Researcher: The target is UbiX, a bacterial flavin prenyltransferase. What is the site like?

Modeller: It combines loops rich in prolines and hydrophobic side chains with neighbouring helices that offer both nonpolar and polar partners. All structures and binding effects described here are computed predictions, not laboratory measurements.

Researcher: The target sequence is: MARKRRIVIGVTGASGTIYAIDLMKKLKTIENVETHVVFSAWAKKNLQLETKMSLAEIKELADYFYSDNDLGATIASGSFLTDGMVIVPASMKTVASIAVGIGDNLISRAADVTLKEQRKLIMVPRETPLNTIHLENMTKLSKMGVQMIPPIPAFYNHPETIQDLVDHQTMKELDALRIDNEIGGRWEGI

The starting design, a 65-residue minibinder, is: SDANDEMTIEYIMGQFGVETKEQLLDVLLEQAEKTKAMGDPGSLKYIEDLEFLAEVTRKFIERHQ

Here is the predicted structure of the unmutated complex.
């Protein structure tokens, strides 16, 4: 009886497009997962500036790809059942917009629907250092049940490459979605 | 290893926009303190990660003085 798990992925204008790409690549290898992907205009520019990948290659990784301007898209409706959303990277503008309930683009609208329907929302804020305003907005959302996972390495898994750091971040996001994965090292206890 | 620690420290230095490991240490500790002041249980893991990275950075600095 297992239905495909529908994961919405919002990619915004903060630095760190490699985190979004890694999540999409890992999810593509997982059976019974369907990805619904939106890039903001700035995220498309960062893709070009930060990576060698084209938007066409991104669309090939995604099961569904939407324009951030398309407020009529399926994922803008609570009646379209999803199993969670990840915003990676999450710009401070996007964090602030969601914290105050501004849904003027598809990414923020889909996040608002995710919260309204009590579905898992994960945000990967990429701003360093974070000022008090940033932290207050993040705290408000965290107290509403949003899981904030800023990309800070956990050294106890002993990364050997930059890709290992990125993969470990993806592991945290997949764990928060309760999607089984074998990425990276884990603390297993004694 | 020292090589793995240095790679990670330098990567994070780039993220924080700092030029020295001492600057990174200061920023990590300051970020941890600001985050603690929010009083949010949901940030405890983030605080722990910041403090652990700061400890790795401090020990690296001490080993290479």

How do they fit together?

Modeller: Binder helix 1 lies against the target's Y19, T128, P153, F155 and I162. Helix 2 meets target P129, L130 and L135, and the following loop reaches T139 and S142. Helix 3 covers target P150, I152 and F155.

Researcher: True or false: the L53R+V56I mutant, altered in helix 3, binds about as well as the start.

Modeller: False; it is predicted to bind worse. Both original side chains rest on target F155. In the mutant the binder sits differently, with R53 forming a salt bridge to target D70 and I56 making no lasting contact. Losing nonpolar cover on F155 may be the cost, though neither substitution can be blamed individually.

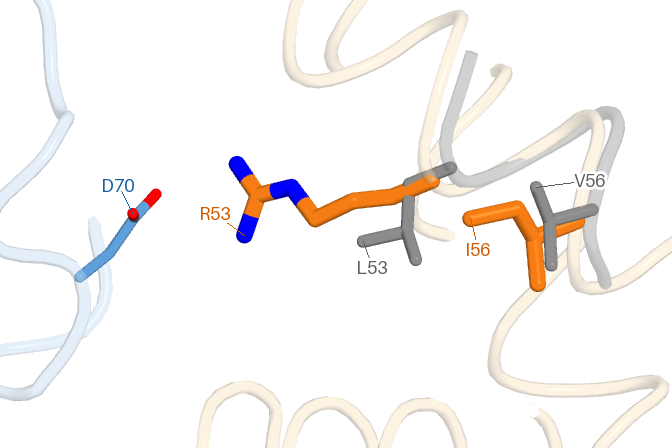
L53R+V56I near target D70, with the old binder laid onto the new pose; old side chains are gray, new ones orange and target residues blue. Only one of the repeated predictions is pictured each time, with dashes for its possible hydrogen bonds; the description keeps to bonds found in a majority of the models.

Researcher: If F16Y is made in helix 1, does binding suffer?

Modeller: Yes, predicted binding suffers badly. Binder F16 lies against target T128 and I152, whereas the mutant cannot be placed reliably. Tyrosine adds only a hydroxyl, and the contacts do not explain why that costs so much in this design.

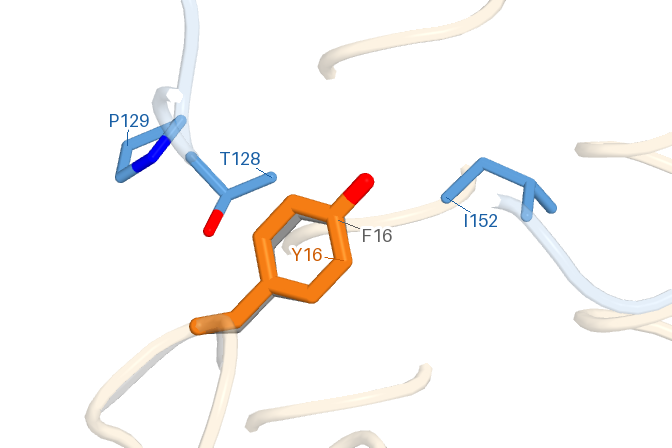
F16Y laid onto the earlier design's pose, beside target T128, P129 and I152.

Researcher: Does Y11Q+Q15E, also in helix 1, tend to improve or spoil binding?

Modeller: It is expected to spoil it severely, leaving no trustworthy pose. Binder Y11 and Q15 both hydrogen-bond to target Y19. Y11 also contacts target I162 and L165, while Q15 meets R126 and makes a backbone hydrogen bond to T128. Removing the ring or adding a charge could each upset this network.

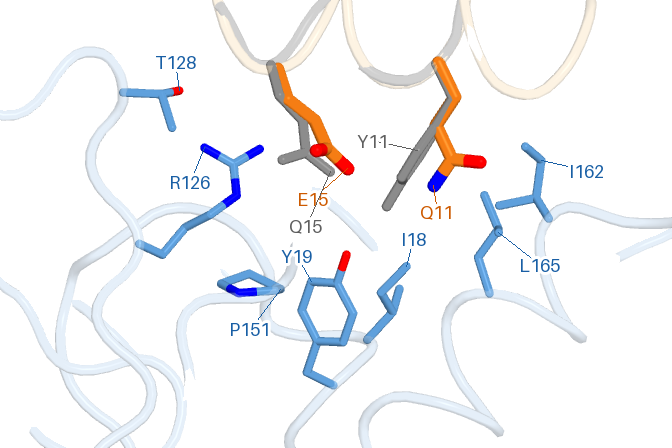
Y11Q+Q15E laid onto the earlier design's pose, with target Y19, R126, T128, I162 and L165.

Researcher: What happens when the binder carries Q15T+D40T?

Modeller: Modelled binding deteriorates sharply, and its geometry becomes uncertain. D40, in the binder's loop, touches target T139 and hydrogen-bonds to S142. Threonine may lack the reach of Q15, or replace the D40 carboxylate poorly, or both.

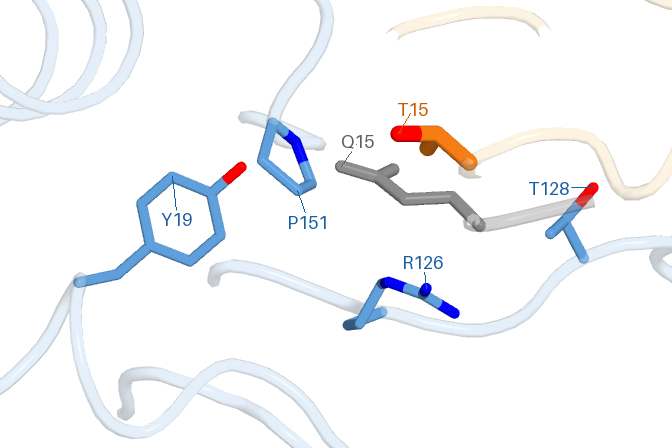
Q15T with target Y19, R126, T128 and P151.

Researcher: What happens to binding in the Y46F mutant, in helix 3?

Modeller: It goes up in the prediction, making this the best design so far. Both rings contact target L130, P150 and I152. Those neighbours are nonpolar, so dropping the hydroxyl probably avoids burying a polar group while preserving the packing.

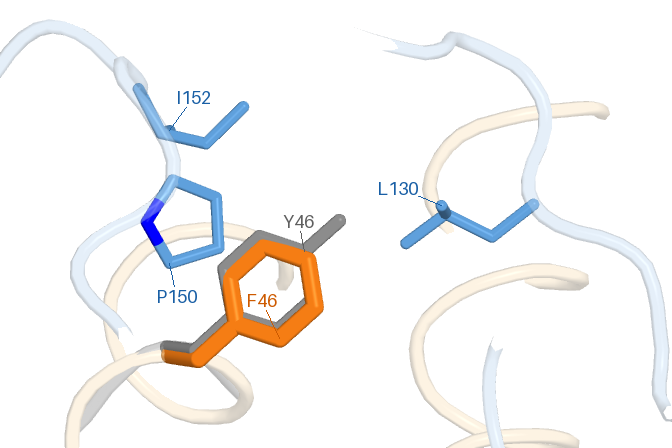
Y46F with target L130, P150 and I152.

Researcher: With Y46F carried forward, is D5Y+G42S affinity-enhancing, reducing or neutral?

Modeller: Strongly affinity-reducing, by prediction. In helix 1, Y5 touches target F155 just as D5 does. In helix 3, G42 only grazes target S142, while serine hydrogen-bonds to it. These contacts do not account for the drop, but they show that an added hydrogen bond guarantees nothing.

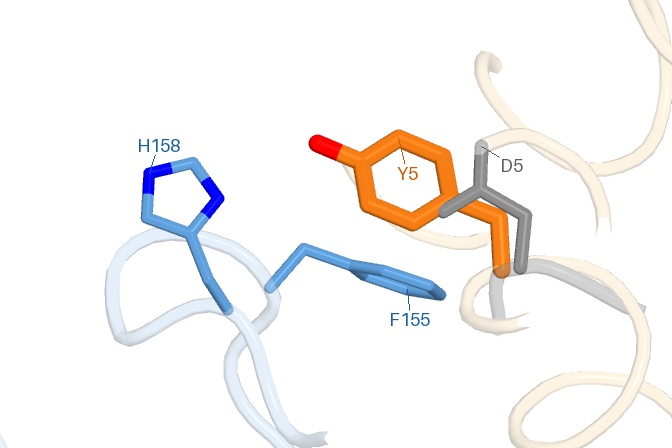
D5Y with target F155 and H158.

Researcher: True or false: N4Y+I9Y, in helix 1, binds about as well as the best design so far.

Modeller: False; computed binding is far worse. Y4 keeps the contact of N4 with target E160, Y9 engages F155 more fully than I9, and binder F52 gains target Y156. However, binder M7 loses target E160, T161 and I162. The bulkier rings may prop that end of the helix away.

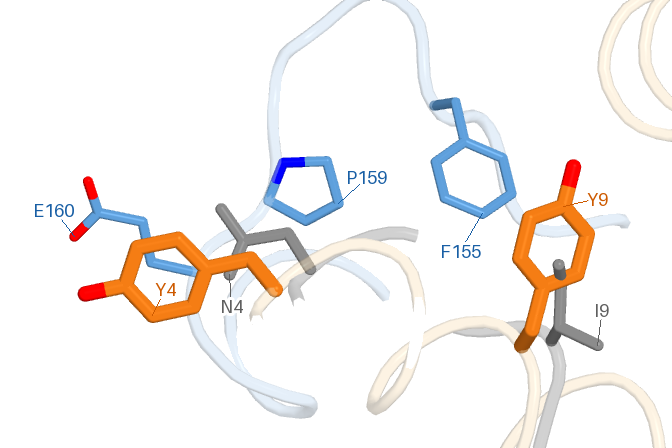
N4Y+I9Y with target F155, P159 and E160.

Researcher: Does binding suffer with D40L in the loop?

Modeller: Yes, heavily, according to the prediction, which finds no dependable placement. In the best design so far, D40 touches target T139 and K143 and hydrogen-bonds to S142. Leucine can neither make that side-chain bond nor complement the lysine's charge, which plausibly explains the loss.

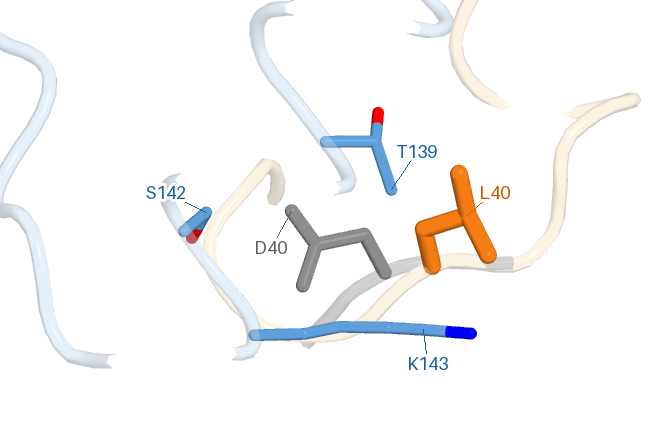
D40L with target T139, S142 and K143.

Researcher: Does F16D tend to improve binding or spoil it?

Modeller: It is predicted to spoil it badly, with the pose unresolved. A short, charged aspartate is probably a poor replacement for a ring lying against target T128 and I152.

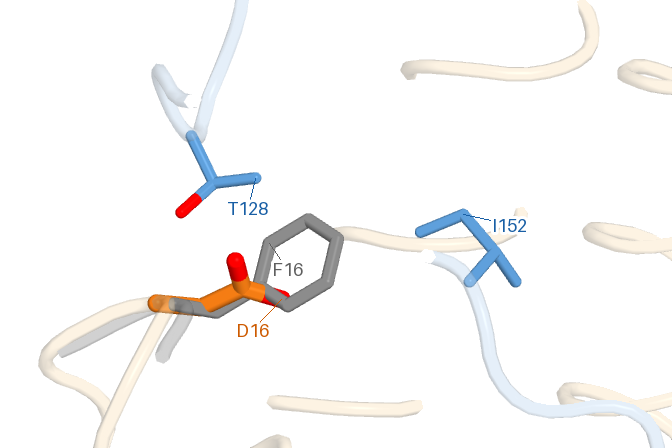
F16D laid onto the earlier design's pose, beside target T128 and I152.

Researcher: What happens when helix 2 carries Q31M?

Modeller: Expected binding deteriorates greatly, and no clear arrangement emerges. Binder Q31 sits against target P129 and L130 and hydrogen-bonds to the L130 backbone. Methionine is similar in size but lacks the amide, suggesting that this bond helps position the binder.

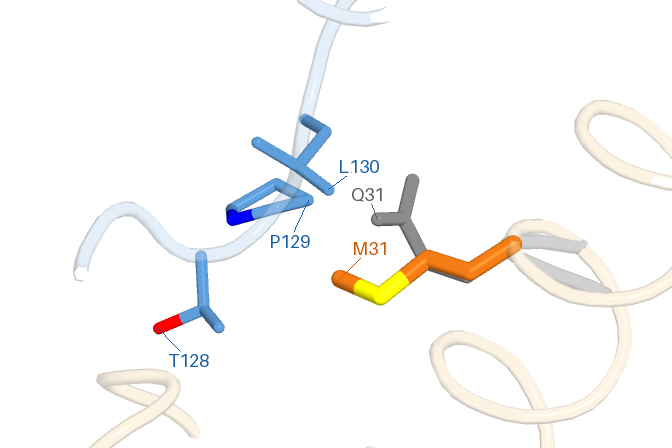
Q31M laid onto the earlier design's pose, beside target T128, P129 and L130.

Researcher: And binding in the I9Y+D40N mutant?

Modeller: It falls steeply in the prediction, and the new contacts cannot be read with confidence. Beforehand, binder I9 just brushes target F155, and D40 meets T139, S142 and K143. Asparagine can still hydrogen-bond, so the charge may matter, but I9Y could equally be responsible.

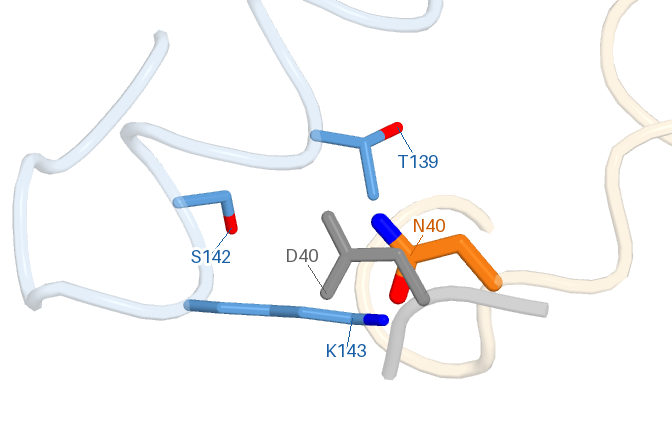
D40N with target T139, S142 and K143.

Researcher: How would you categorise K34L+S43F, in helices 2 and 3?

Modeller: As affinity-enhancing in the model; it joins Y46F in the best design so far. Binder K34 only skims target L130 and L135, whereas L34 settles against N131 and L135. S43 has no stable partner, whereas F43 reaches target M138, T139 and M148. Together they seem to extend the hydrophobic interface, though their separate shares are unknown.

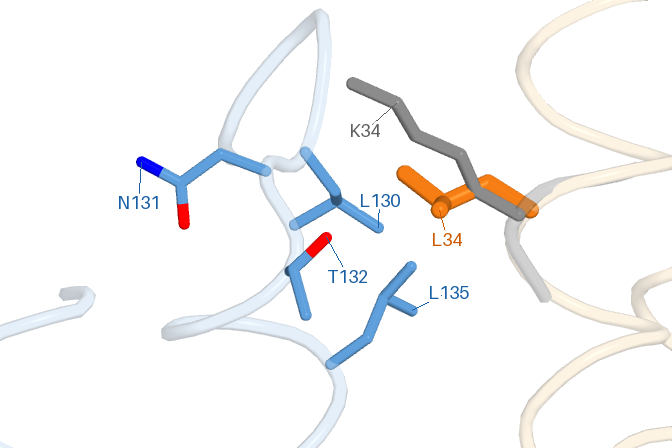
K34L with target L130, N131, T132 and L135.

Researcher: True or false: adding Y11I+F16M to that design leaves binding about equal.

Modeller: False; it is predicted to be worse. Binder Y11 rests on target I162 and L165, but I11 scarcely reaches L165. F16 here contacts target T128 and P129, and M16 keeps only T128. Elsewhere, binder M7, Q15 and L50 lose target I162, R126 and I152 respectively, although L53 gains I152. Without the two rings, helix 1 probably fits less snugly.

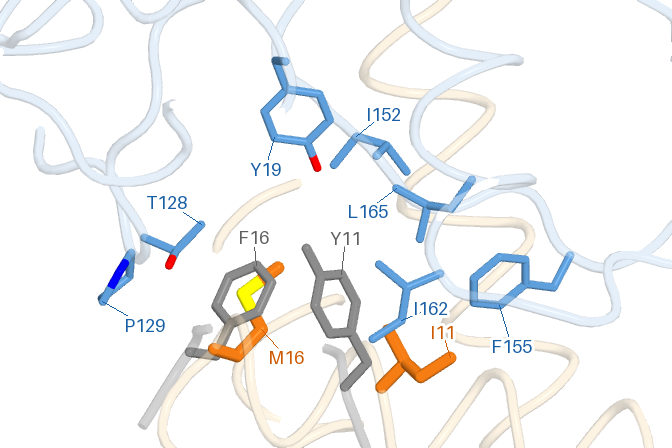
Y11I+F16M with target Y19, T128, P129, I162 and L165.

Researcher: If F16K is made instead, does binding suffer?

Modeller: Yes, modelled binding suffers. K16 touches target T128 but not P129, and binder Q15 loses its backbone hydrogen bond to T128. A flexible, charged chain seems to replace only part of what a ring provides.

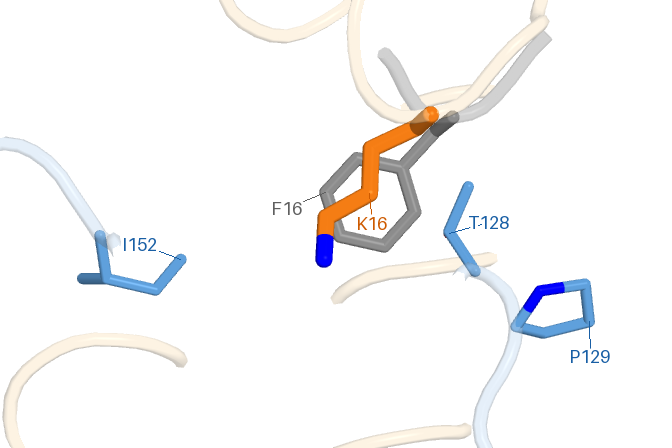
F16K with target T128, P129 and I152.

Researcher: Does F16Y+L53A tend to improve or spoil binding?

Modeller: It is predicted to improve it, and both substitutions are kept. Y16 retains target T128 and P129, and A53 still touches F155. Binder Y11 gains target P153 and I12 gains F155, while L50 loses I152. The smaller alanine may let helix 1 settle differently. Since F16Y alone fares so poorly in the starting design, its effect apparently depends on L53A, the substitutions already carried forward, or both.

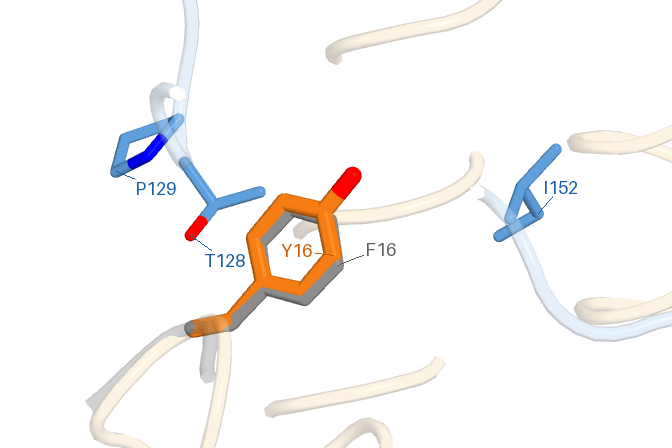
F16Y with target T128, P129 and I152.

Researcher: Which design is best overall?

Modeller: The one carrying F16Y+K34L+S43F+Y46F+L53A, which has a confidently modelled interface and far better predicted binding than the start. Its sequence is: SDANDEMTIEYIMGQYGVETKEQLLDVLLEQAELTKAMGDPGFLKFIEDLEFAAEVTRKFIERHQ

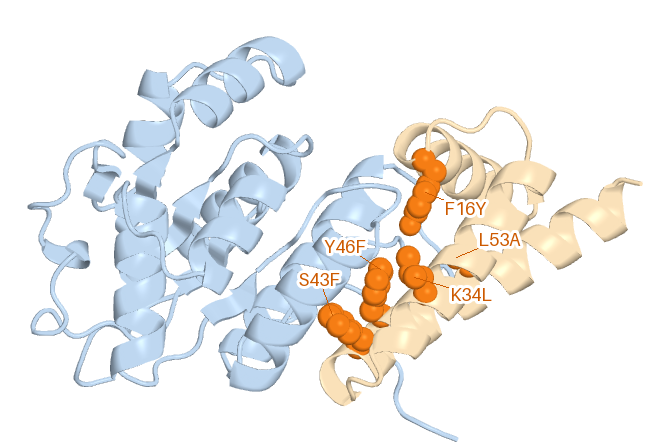
The whole final complex, with the target pale blue, the binder pale orange and side chains that differ from the start as orange spheres.

Researcher: What does this target want from a binder?

Modeller: The predictions favor broad nonpolar coverage. That means phenylalanine at binder position 46 against target L130, P150 and I152, with L34 and F43 together covering target L135, M138 and M148. In helix 1, they favor M7 and Y11 near target I162, and a ring at 16 beside T128 and P129, with tyrosine's suitability depending on the rest of the design. Binder I12, F52, A53 and V56 give target F155 nonpolar neighbours.

They also favor keeping specific polar contacts: binder Q31 to the target L130 backbone, D40 to S142 and, less clearly isolated, Q15 at T128. The salt bridge from binder D49 to target K172 persists, though no mutant tests it. They argue against hydrophobic replacements at 31 or 40, against charge at 16 and, from paired substitutions only, against arginine at 53, losing the ring at 11, or tyrosines at 4, 5 and 9.